Client: What surface does the binder cover? My target is a bacterial ferritin-like domain-containing protein, and the binder is a 67-residue minibinder.

Target: MSDKLKNLQDLLEHQIKDLYSAESQIIAALPKMVNKATNQKLKDAFNTHLKETEEQKSRLEEICSKLGIKPGGEKCKAMEGIIKEAASFMDEKAEEAVMDAGLIAEAQRVEHYEITGYGTAHRYADQLGHKEVADLLAKTLEEEKDTDEILNDLAIETINVQAEKA

Starting binder: LMAYLRRVARAGRSEEVADELRRVARRRLARDSTSAPLAFLHIAYRARRHPEDYSPDRILALVERVQ

Predicted complex (target, then binder):
């Protein structure tokens, strides 16, 4: 290949930079989602995840230090698209419960992008023998999976039920 | 909740305590006025993934603090 990605190490580094951009974009978006949500448990879940996401961004900085790379320089176009879709949805006029249900739908798209991204990066780091990097990536992967499950539980057990009644 | 989870802990492993905590927390998401069920879910999911770090007694202690 005549391009810059020559091996798995290059691909891992590319994934890390993409995730760093994604985390930065999510940190900017979560406060807006908190303000738009009505259900207090949903607001609390988003605020807890904001704190986790700040830690996850710092964890990516630690990973970059261990790999000898800079974290920035890439823009995650996929996360930009997901966040733009969420912003457009938040501008819709909707009953409060319907807005909350849709916020979960948008947030779970974010989570599943991150689950895929961290899972891929973790597998690359593990294959390459970067044990400490792989462990840090796995930690974030678990946090994203937990957030997705909790949002799903909120939707199933209460928020979608209320939106159906709206 | 604590009485029930203590009974599960006497007979079971960390995974079983975590699974029962999850079940109870899910039912409480609609009924509780507070966000305590969210904290219970965080404990349950973490404990399920790391049973070696979350003994039944540790799970019970974490749940008790949330109350």
């Amino acid at each position: 290949m005549s391009d810059k990605l020559k091996n798995l190490q290059d691909l891992l580094e590319h994934q890390i930079k993409d995730l760093y951009s994604a985390e930065s974009q999510i940190i900017a978006a979560l406060p807006k989602m908190v303000n738009k949500a009505t259900n207090q448990k949903l607001k609390d879940a988003f605020n807890t995840h904001l704190k986790e996401t700040e830690e996850q961004k710092s964890r990516l900085e630690e990973i970059c230090s261990k790999l000898g790379i800079k974290p920035g320089g890439e823009k995650c176009k996929a996360m930009e698209g997901i966040i733009k879709e969420a912003a457009s949805f938040m501008d819709e006029k909707a009953e409060e419960a319907v807005m909350d249900a849709g916020l979960i739908a948008e947030a779970q798209r974010v989570e599943h992008y991150e689950i895929t991204g961290y899972g891929t990066a973790h597998r690359y780091a593990d294959q390459l023998g970067h044990k400490e990097v792989a462990d840090l990536l796995a930690k974030t992967l678990e946090e994203e999976k937990d957030t997705d499950e909790i949002l799903n539980d909120l939707a199933i057990e209460t928020i979608n039920v209320q939106a159906e009644k709206a | 909740l604590m009485a029930y989870l203590r009974r599960v802990a006497r007979a079971g492993r960390s995974e079983e305590v975590a699974d029962e905590l999850r079940r109870v927390a899910r039912r409480r998401l609609a009924r509780d006025s507070t966000s305590a069920p969210l904290a219970f879910l965080h404990i349950a999911y973490r404990a399920r993934r790391h049973p070696e770090d979350y003994s039944p007694d540790r799970i019970l202690a974490l749940v008790e603090r949330v109350q």

Consultant: It covers a largely helical, acidic face. One stretch of the target presents K41, D44 and A45, and another runs from E142 to T158, with hydrophobic I150 and L154 among the carboxylates. All structures and binding outcomes here are computed, not measured.

Client: Binder S35, in helix 3, hydrogen-bonds to target D44. Is S35T neutral for binding?

Consultant: No, it's predicted to be detrimental. Threonine rests against target K41 and D44 without the hydrogen bond, perhaps because its methyl group turns the hydroxyl away.

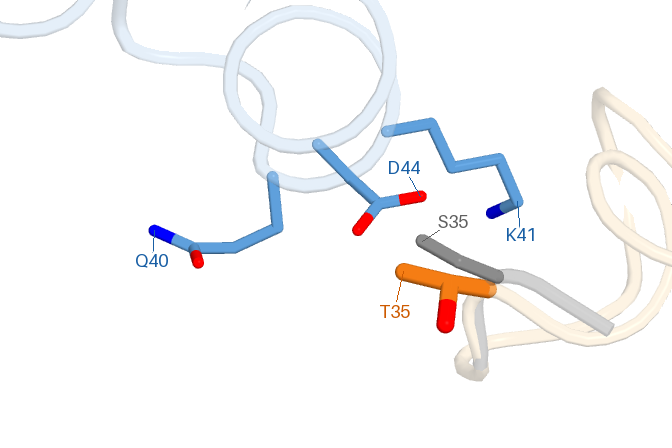
S35T near target K41 and D44, with the old side chain gray, the new one orange and target residues blue. Here and below, any dashes link polar atoms that lie close in one sampled model; some don't hold up in repeat predictions, and the text doesn't count them.

Client: Binder R26, in helix 2, forms salt bridges with target D153 and E157. Does R26N improve on the best design so far?

Consultant: No, it's a large predicted step backward, with no reliable binding pose. Asparagine probably lacks the reach and charge those carboxylates need.

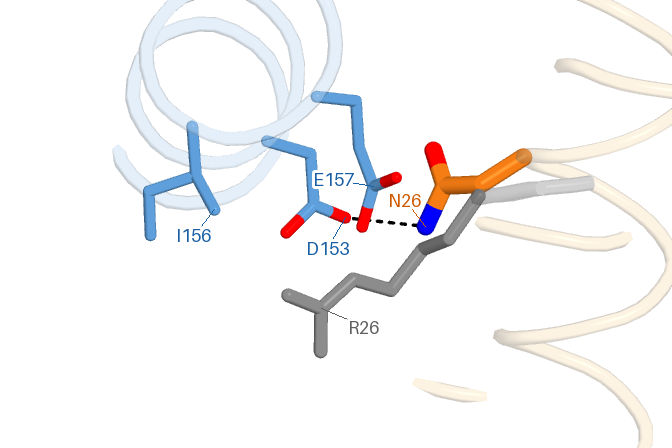
R26N near target D153 and E157.

Client: Binder L29 lies against target D153, L154 and E157, its backbone bonding to K41. Binder Y45 touches target E149 and I150 and hydrogen-bonds to D153, while binder R46 pairs with target E142 and D146. What's the verdict on L29G, Y45F and R46L?

Consultant: Unfavorable: much weaker predicted binding, and no dependable pose. A hydrophobic side chain, a hydroxyl and a charge vanish together, so none can be blamed alone.

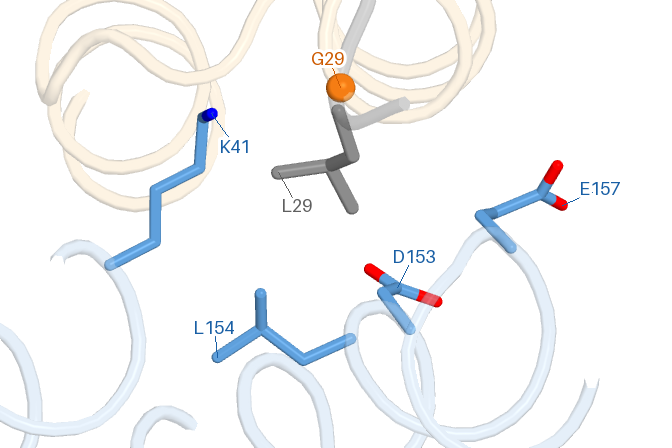
L29G, overlaid on the earlier pose, near target K41 and L154.

Client: Binder L38 contacts target K41, A45 and L154, and binder H42 grazes target E52 and I150. True or false: L38Q and H42F, with R26K at the salt-bridging arginine, boost affinity.

Consultant: False; predicted affinity falls sharply and the pose is uncertain. Lysine keeps the charge, but has less reach, and glutamine puts a polar group on a hydrophobic patch. Either could contribute, as could the phenylalanine.

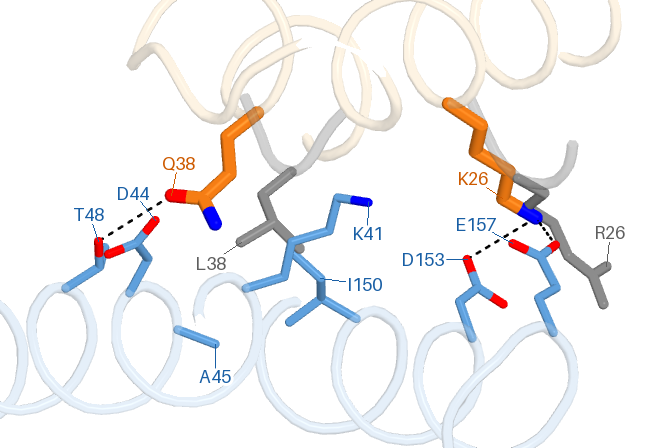
R26K and L38Q near target K41, A45, D153 and E157.

Client: Any benefit from L38I alone, at that leucine against target K41, A45 and L154?

Consultant: No predicted benefit, no harm, so leucine stays. Isoleucine keeps target K41 and L154 but loses A45, while binder H42 gains target T48. A similarly sized hydrophobe seems tolerated.

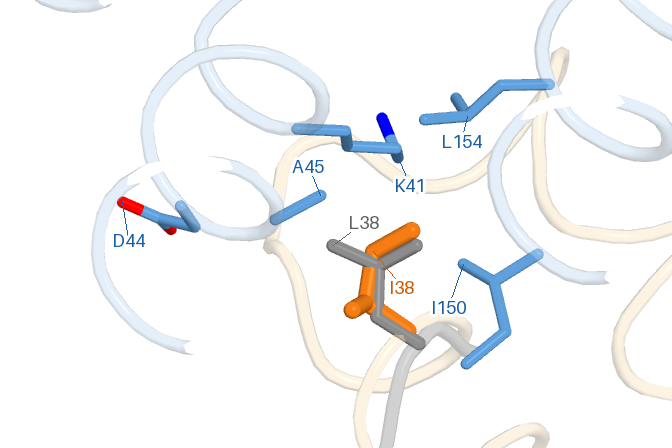
L38I near target K41, A45 and L154.

Client: Imagine only S35D, replacing the serine bonded to target D44. How does affinity compare?

Consultant: It's predicted to be much lower. Aspartate sits close to target D44, and the like charges probably repel. Distant links go too, including the salt bridges from binder R22 to target D153 and binder R26 to target E157.

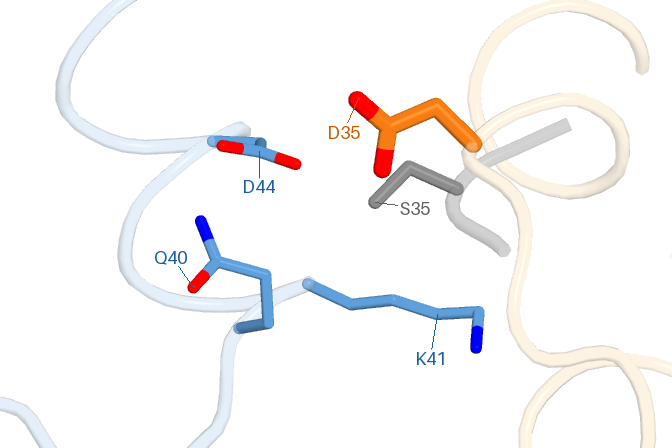
S35D near target K41 and D44.

Client: Binder A30, in helix 2, only brushes target E157 and T158. Is A30S neutral?

Consultant: No, it's predicted to be beneficial, and this variant becomes the best design so far. Serine brushes the same residues, so the contacts don't explain the gain.

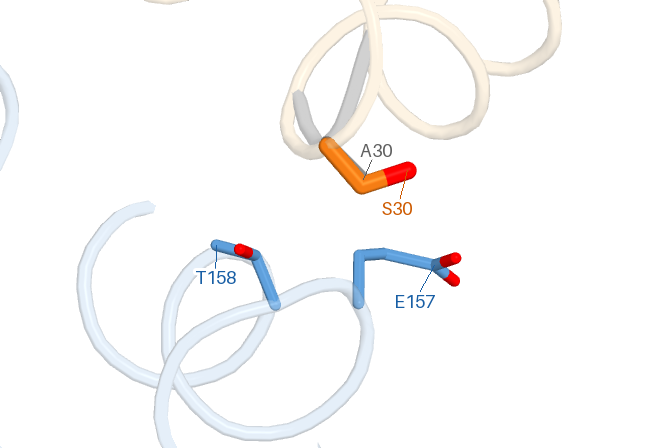
A30S near target E157 and T158.

Client: Binder T34, in a loop, makes a backbone hydrogen bond to target K41. Is T34V an improvement?

Consultant: No, a large predicted step backward. That bond survives, and binder R49 even gains a salt bridge to target E142. The contacts offer no explanation, though the lost hydroxyl may help shape the loop.

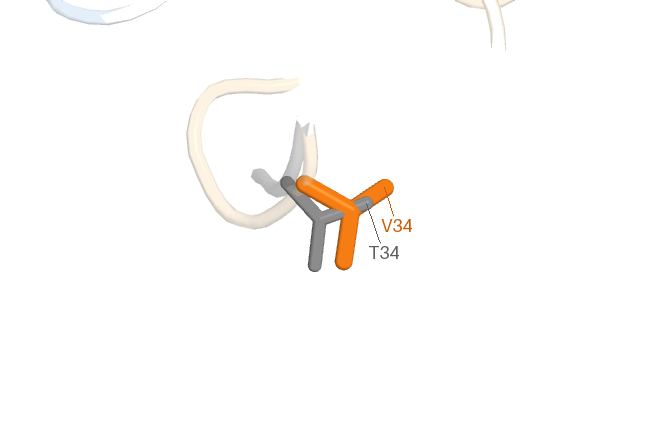
T34V, with no target residue close enough to be drawn.

Client: Binder R26 pairs with target D153 and E157, binder Y45 bonds to target D153, and binder H50 bonds to target E142. What's the verdict on R26H, Y45N and H50E?

Consultant: Strongly unfavorable in the prediction, with no convincing pose. Trading arginine for mostly neutral histidine while adding glutamate plausibly suits this acidic face poorly, but no substitution is isolated.

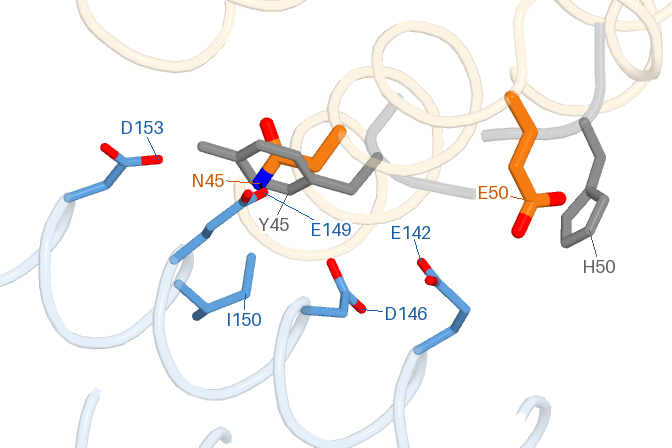
Y45N and H50E near target E142, I150 and D153.

Client: Binder V17 has no lasting target contact, S30 brushes target E157 and T158, and the backbone of binder D32 bonds to target K41. True or false: V17L, S30A and D32E raise affinity.

Consultant: False; predicted affinity drops steeply, although their contacts are unchanged. Undoing the serine probably contributes, but the size of the loss is unexplained.

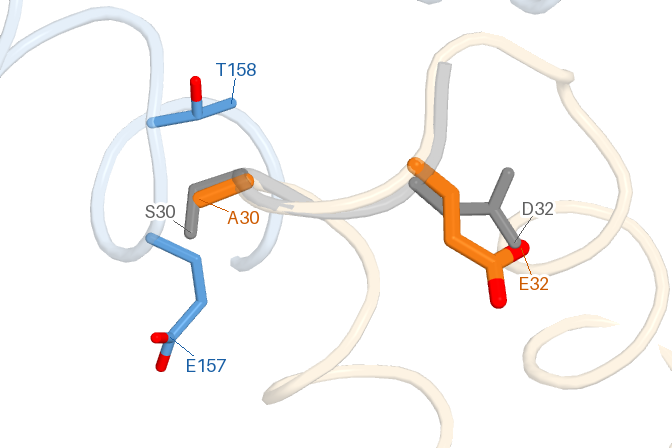
S30A and D32E, with target E157 and T158.

Client: Binder S33 grazes target K41, binder S35 bonds to target D44, and binder L38 meets target K41, A45 and L154. Any benefit from S33D, S35Q and L38F?

Consultant: None; they're a predicted liability. The D44 hydrogen bond goes, and phenylalanine lies against target D44, A45 and I150. Target K41 trades its backbone partners, binder L29 and D32, for binder R31, suggesting a less favorable loop arrangement.

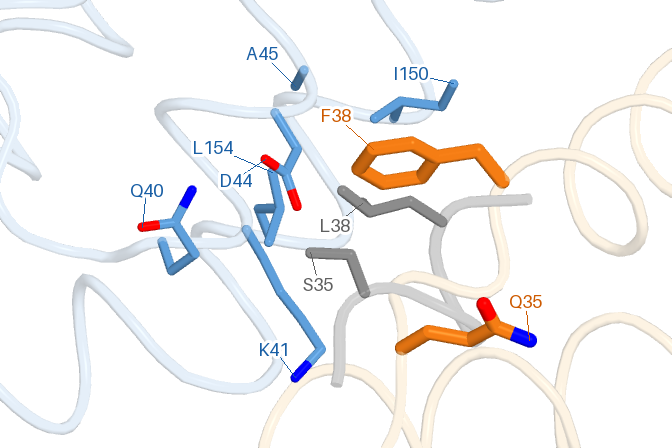
S35Q and L38F near target D44, A45 and I150.

Client: Binder L29 covers target L154 and, like binder D32, bonds to target K41 through its backbone. Binder R49 pairs with target D146. How does a variant with L29K, D32T and R49G compare?

Consultant: Its predicted affinity is far lower, with no trustworthy pose. Putting a charge against L154 and deleting a salt bridge are both plausible causes.

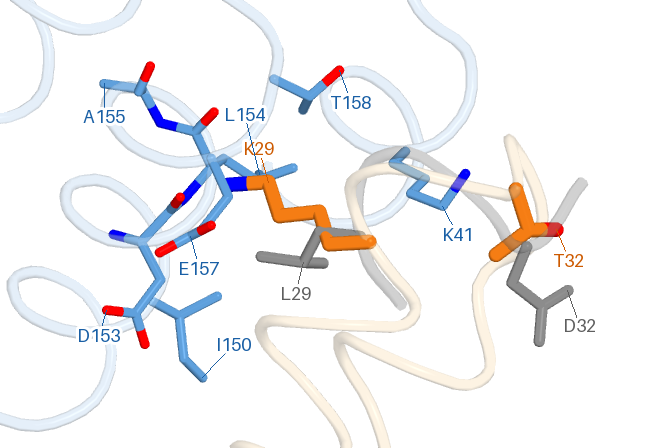
L29K and D32T, overlaid on the earlier pose, near target K41 and L154.

Client: With binder L29 on target L154, binder S33 grazing target K41 and binder H50 bonded to target E142, are L29R, S33G and H50D neutral?

Consultant: No, they're predicted to be very detrimental, and the pose is unresolved. Aspartate may repel E142, and arginine may fit leucine's niche poorly despite the acids nearby.

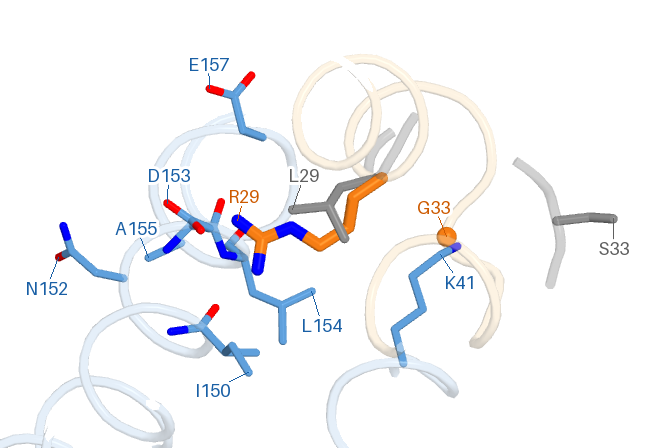
L29R and S33G, overlaid on the earlier pose, near target K41, D153 and L154.

Client: Binder S30 brushes target E157 and T158, binder S35 bonds to target D44, and binder A39 has no regular contact. Do S30A, S35P and A39E improve things?

Consultant: No, they're a large predicted step backward, without a reliable pose. Both hydroxyls go, proline constrains the backbone and glutamate adds negative charge; their effects can't be separated.

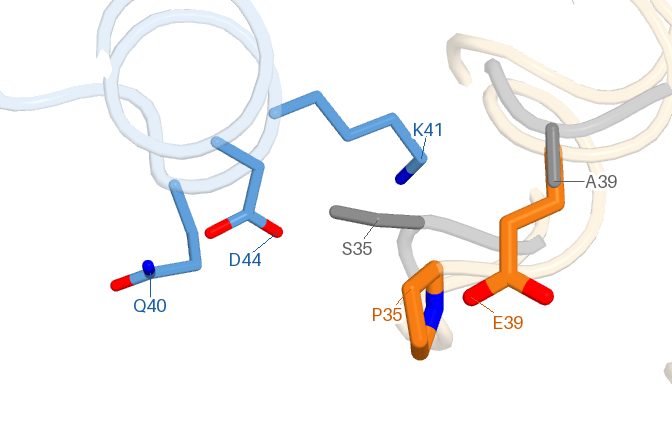
S35P and A39E near target K41 and D44.

Client: Binder H42 now rests on target I150. Binder Y45 touches target D146, E149 and I150 and bonds to D153, and binder H50 bonds to target E142. What's the verdict on H42Y, Y45V and H50N?

Consultant: Favorable: stronger predicted binding, so all three join S30 in the best design so far. Y42 spans target T48 and I150, V45 keeps the packing without the hydrogen bond, and N50 only skims target E142. Binder R22 gains a salt bridge to target E149, while binder S35 lets go of target D44. Better packing around I150 may outweigh the lost hydrogen bonds, though no single substitution earns the credit.

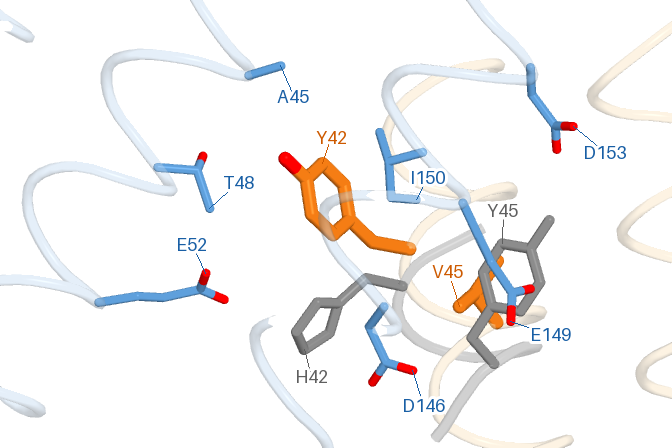
H42Y and Y45V near target T48, E149 and I150.

Client: Binder S30 now sits against target T158. True or false: S30V boosts affinity.

Consultant: False; predicted affinity goes far down. Valine only skims target T158 and Q162, and binder L29 loses target D153. Since serine also beats alanine, this position seems to favor a small polar residue.

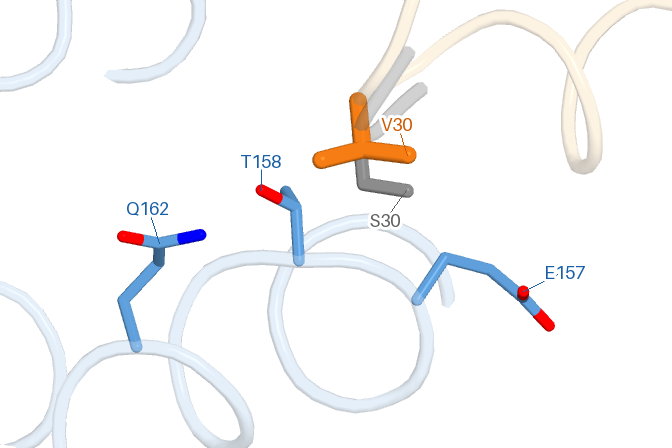
S30V near target E157, T158 and Q162.

Client: Binder T34 now only grazes target K41. Any benefit from T34I?

Consultant: None; it's a predicted liability. The backbones of binder I34 and R31 bond to target K41, but binder D32 loses that bond and binder S30 leaves target T158. As with valine, removing the hydroxyl may disturb the loop.

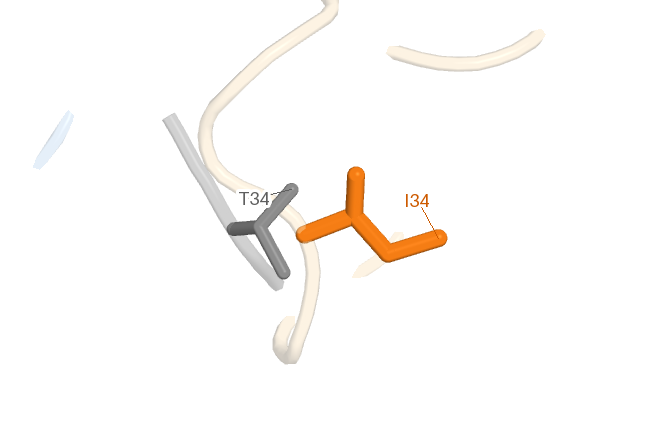
T34I, with no target residue close enough to be drawn.

Client: Binder L41 lies on target I150 and D153. Binder R46 now pairs with target E52, and binder R49 with target D146 and E149. How does a variant with L41W, R46E and R49H compare?

Consultant: Predicted affinity is far lower, with no credible pose. Losing both arginines and adding glutamate probably undermines the charge match, and tryptophan may crowd I150.

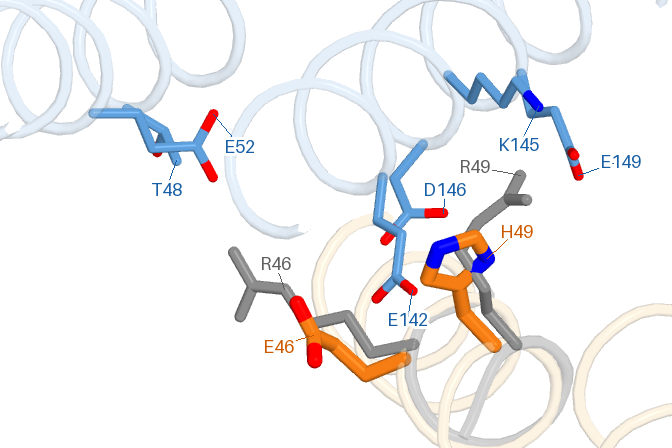
R46E and R49H, overlaid on the earlier pose, near target E52, D146 and E149.

Client: Which design is best overall?

Consultant: The one carrying A30S, H42Y, Y45V and H50N. It is predicted to bind better than the start, with a confidently modelled interface.

Final binder: LMAYLRRVARAGRSEEVADELRRVARRRLSRDSTSAPLAFLYIAVRARRNPEDYSPDRILALVERVQ

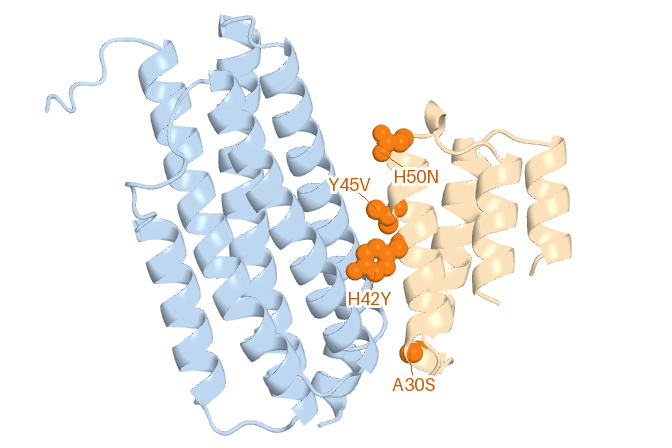
The final complex, with the target pale blue, the binder pale orange and the changed side chains as orange spheres.

Client: What does this target want from a binder?

Consultant: The predictions favor positive charge around a hydrophobic center. Binder R22, R26, R46 and R49 pair with target E52, D146, E149, D153 and E157, though only R26 is tested alone. Binder L29 covers target L154, while binder L41, Y42 and V45 surround target I150. Binder position 38 accepts leucine or isoleucine beside target K41, which also bonds to the backbones of binder L29 and D32.

They also favor small hydroxyl-bearing residues on the binder: serine at 30 and 35, and threonine at 34. Avoid aspartate beside target D44, a short neutral residue at binder 26, and branched hydrophobes at binder 30 or 34. Replacing binder L29 or adding other acids also looks risky, although that evidence comes only from combined substitutions.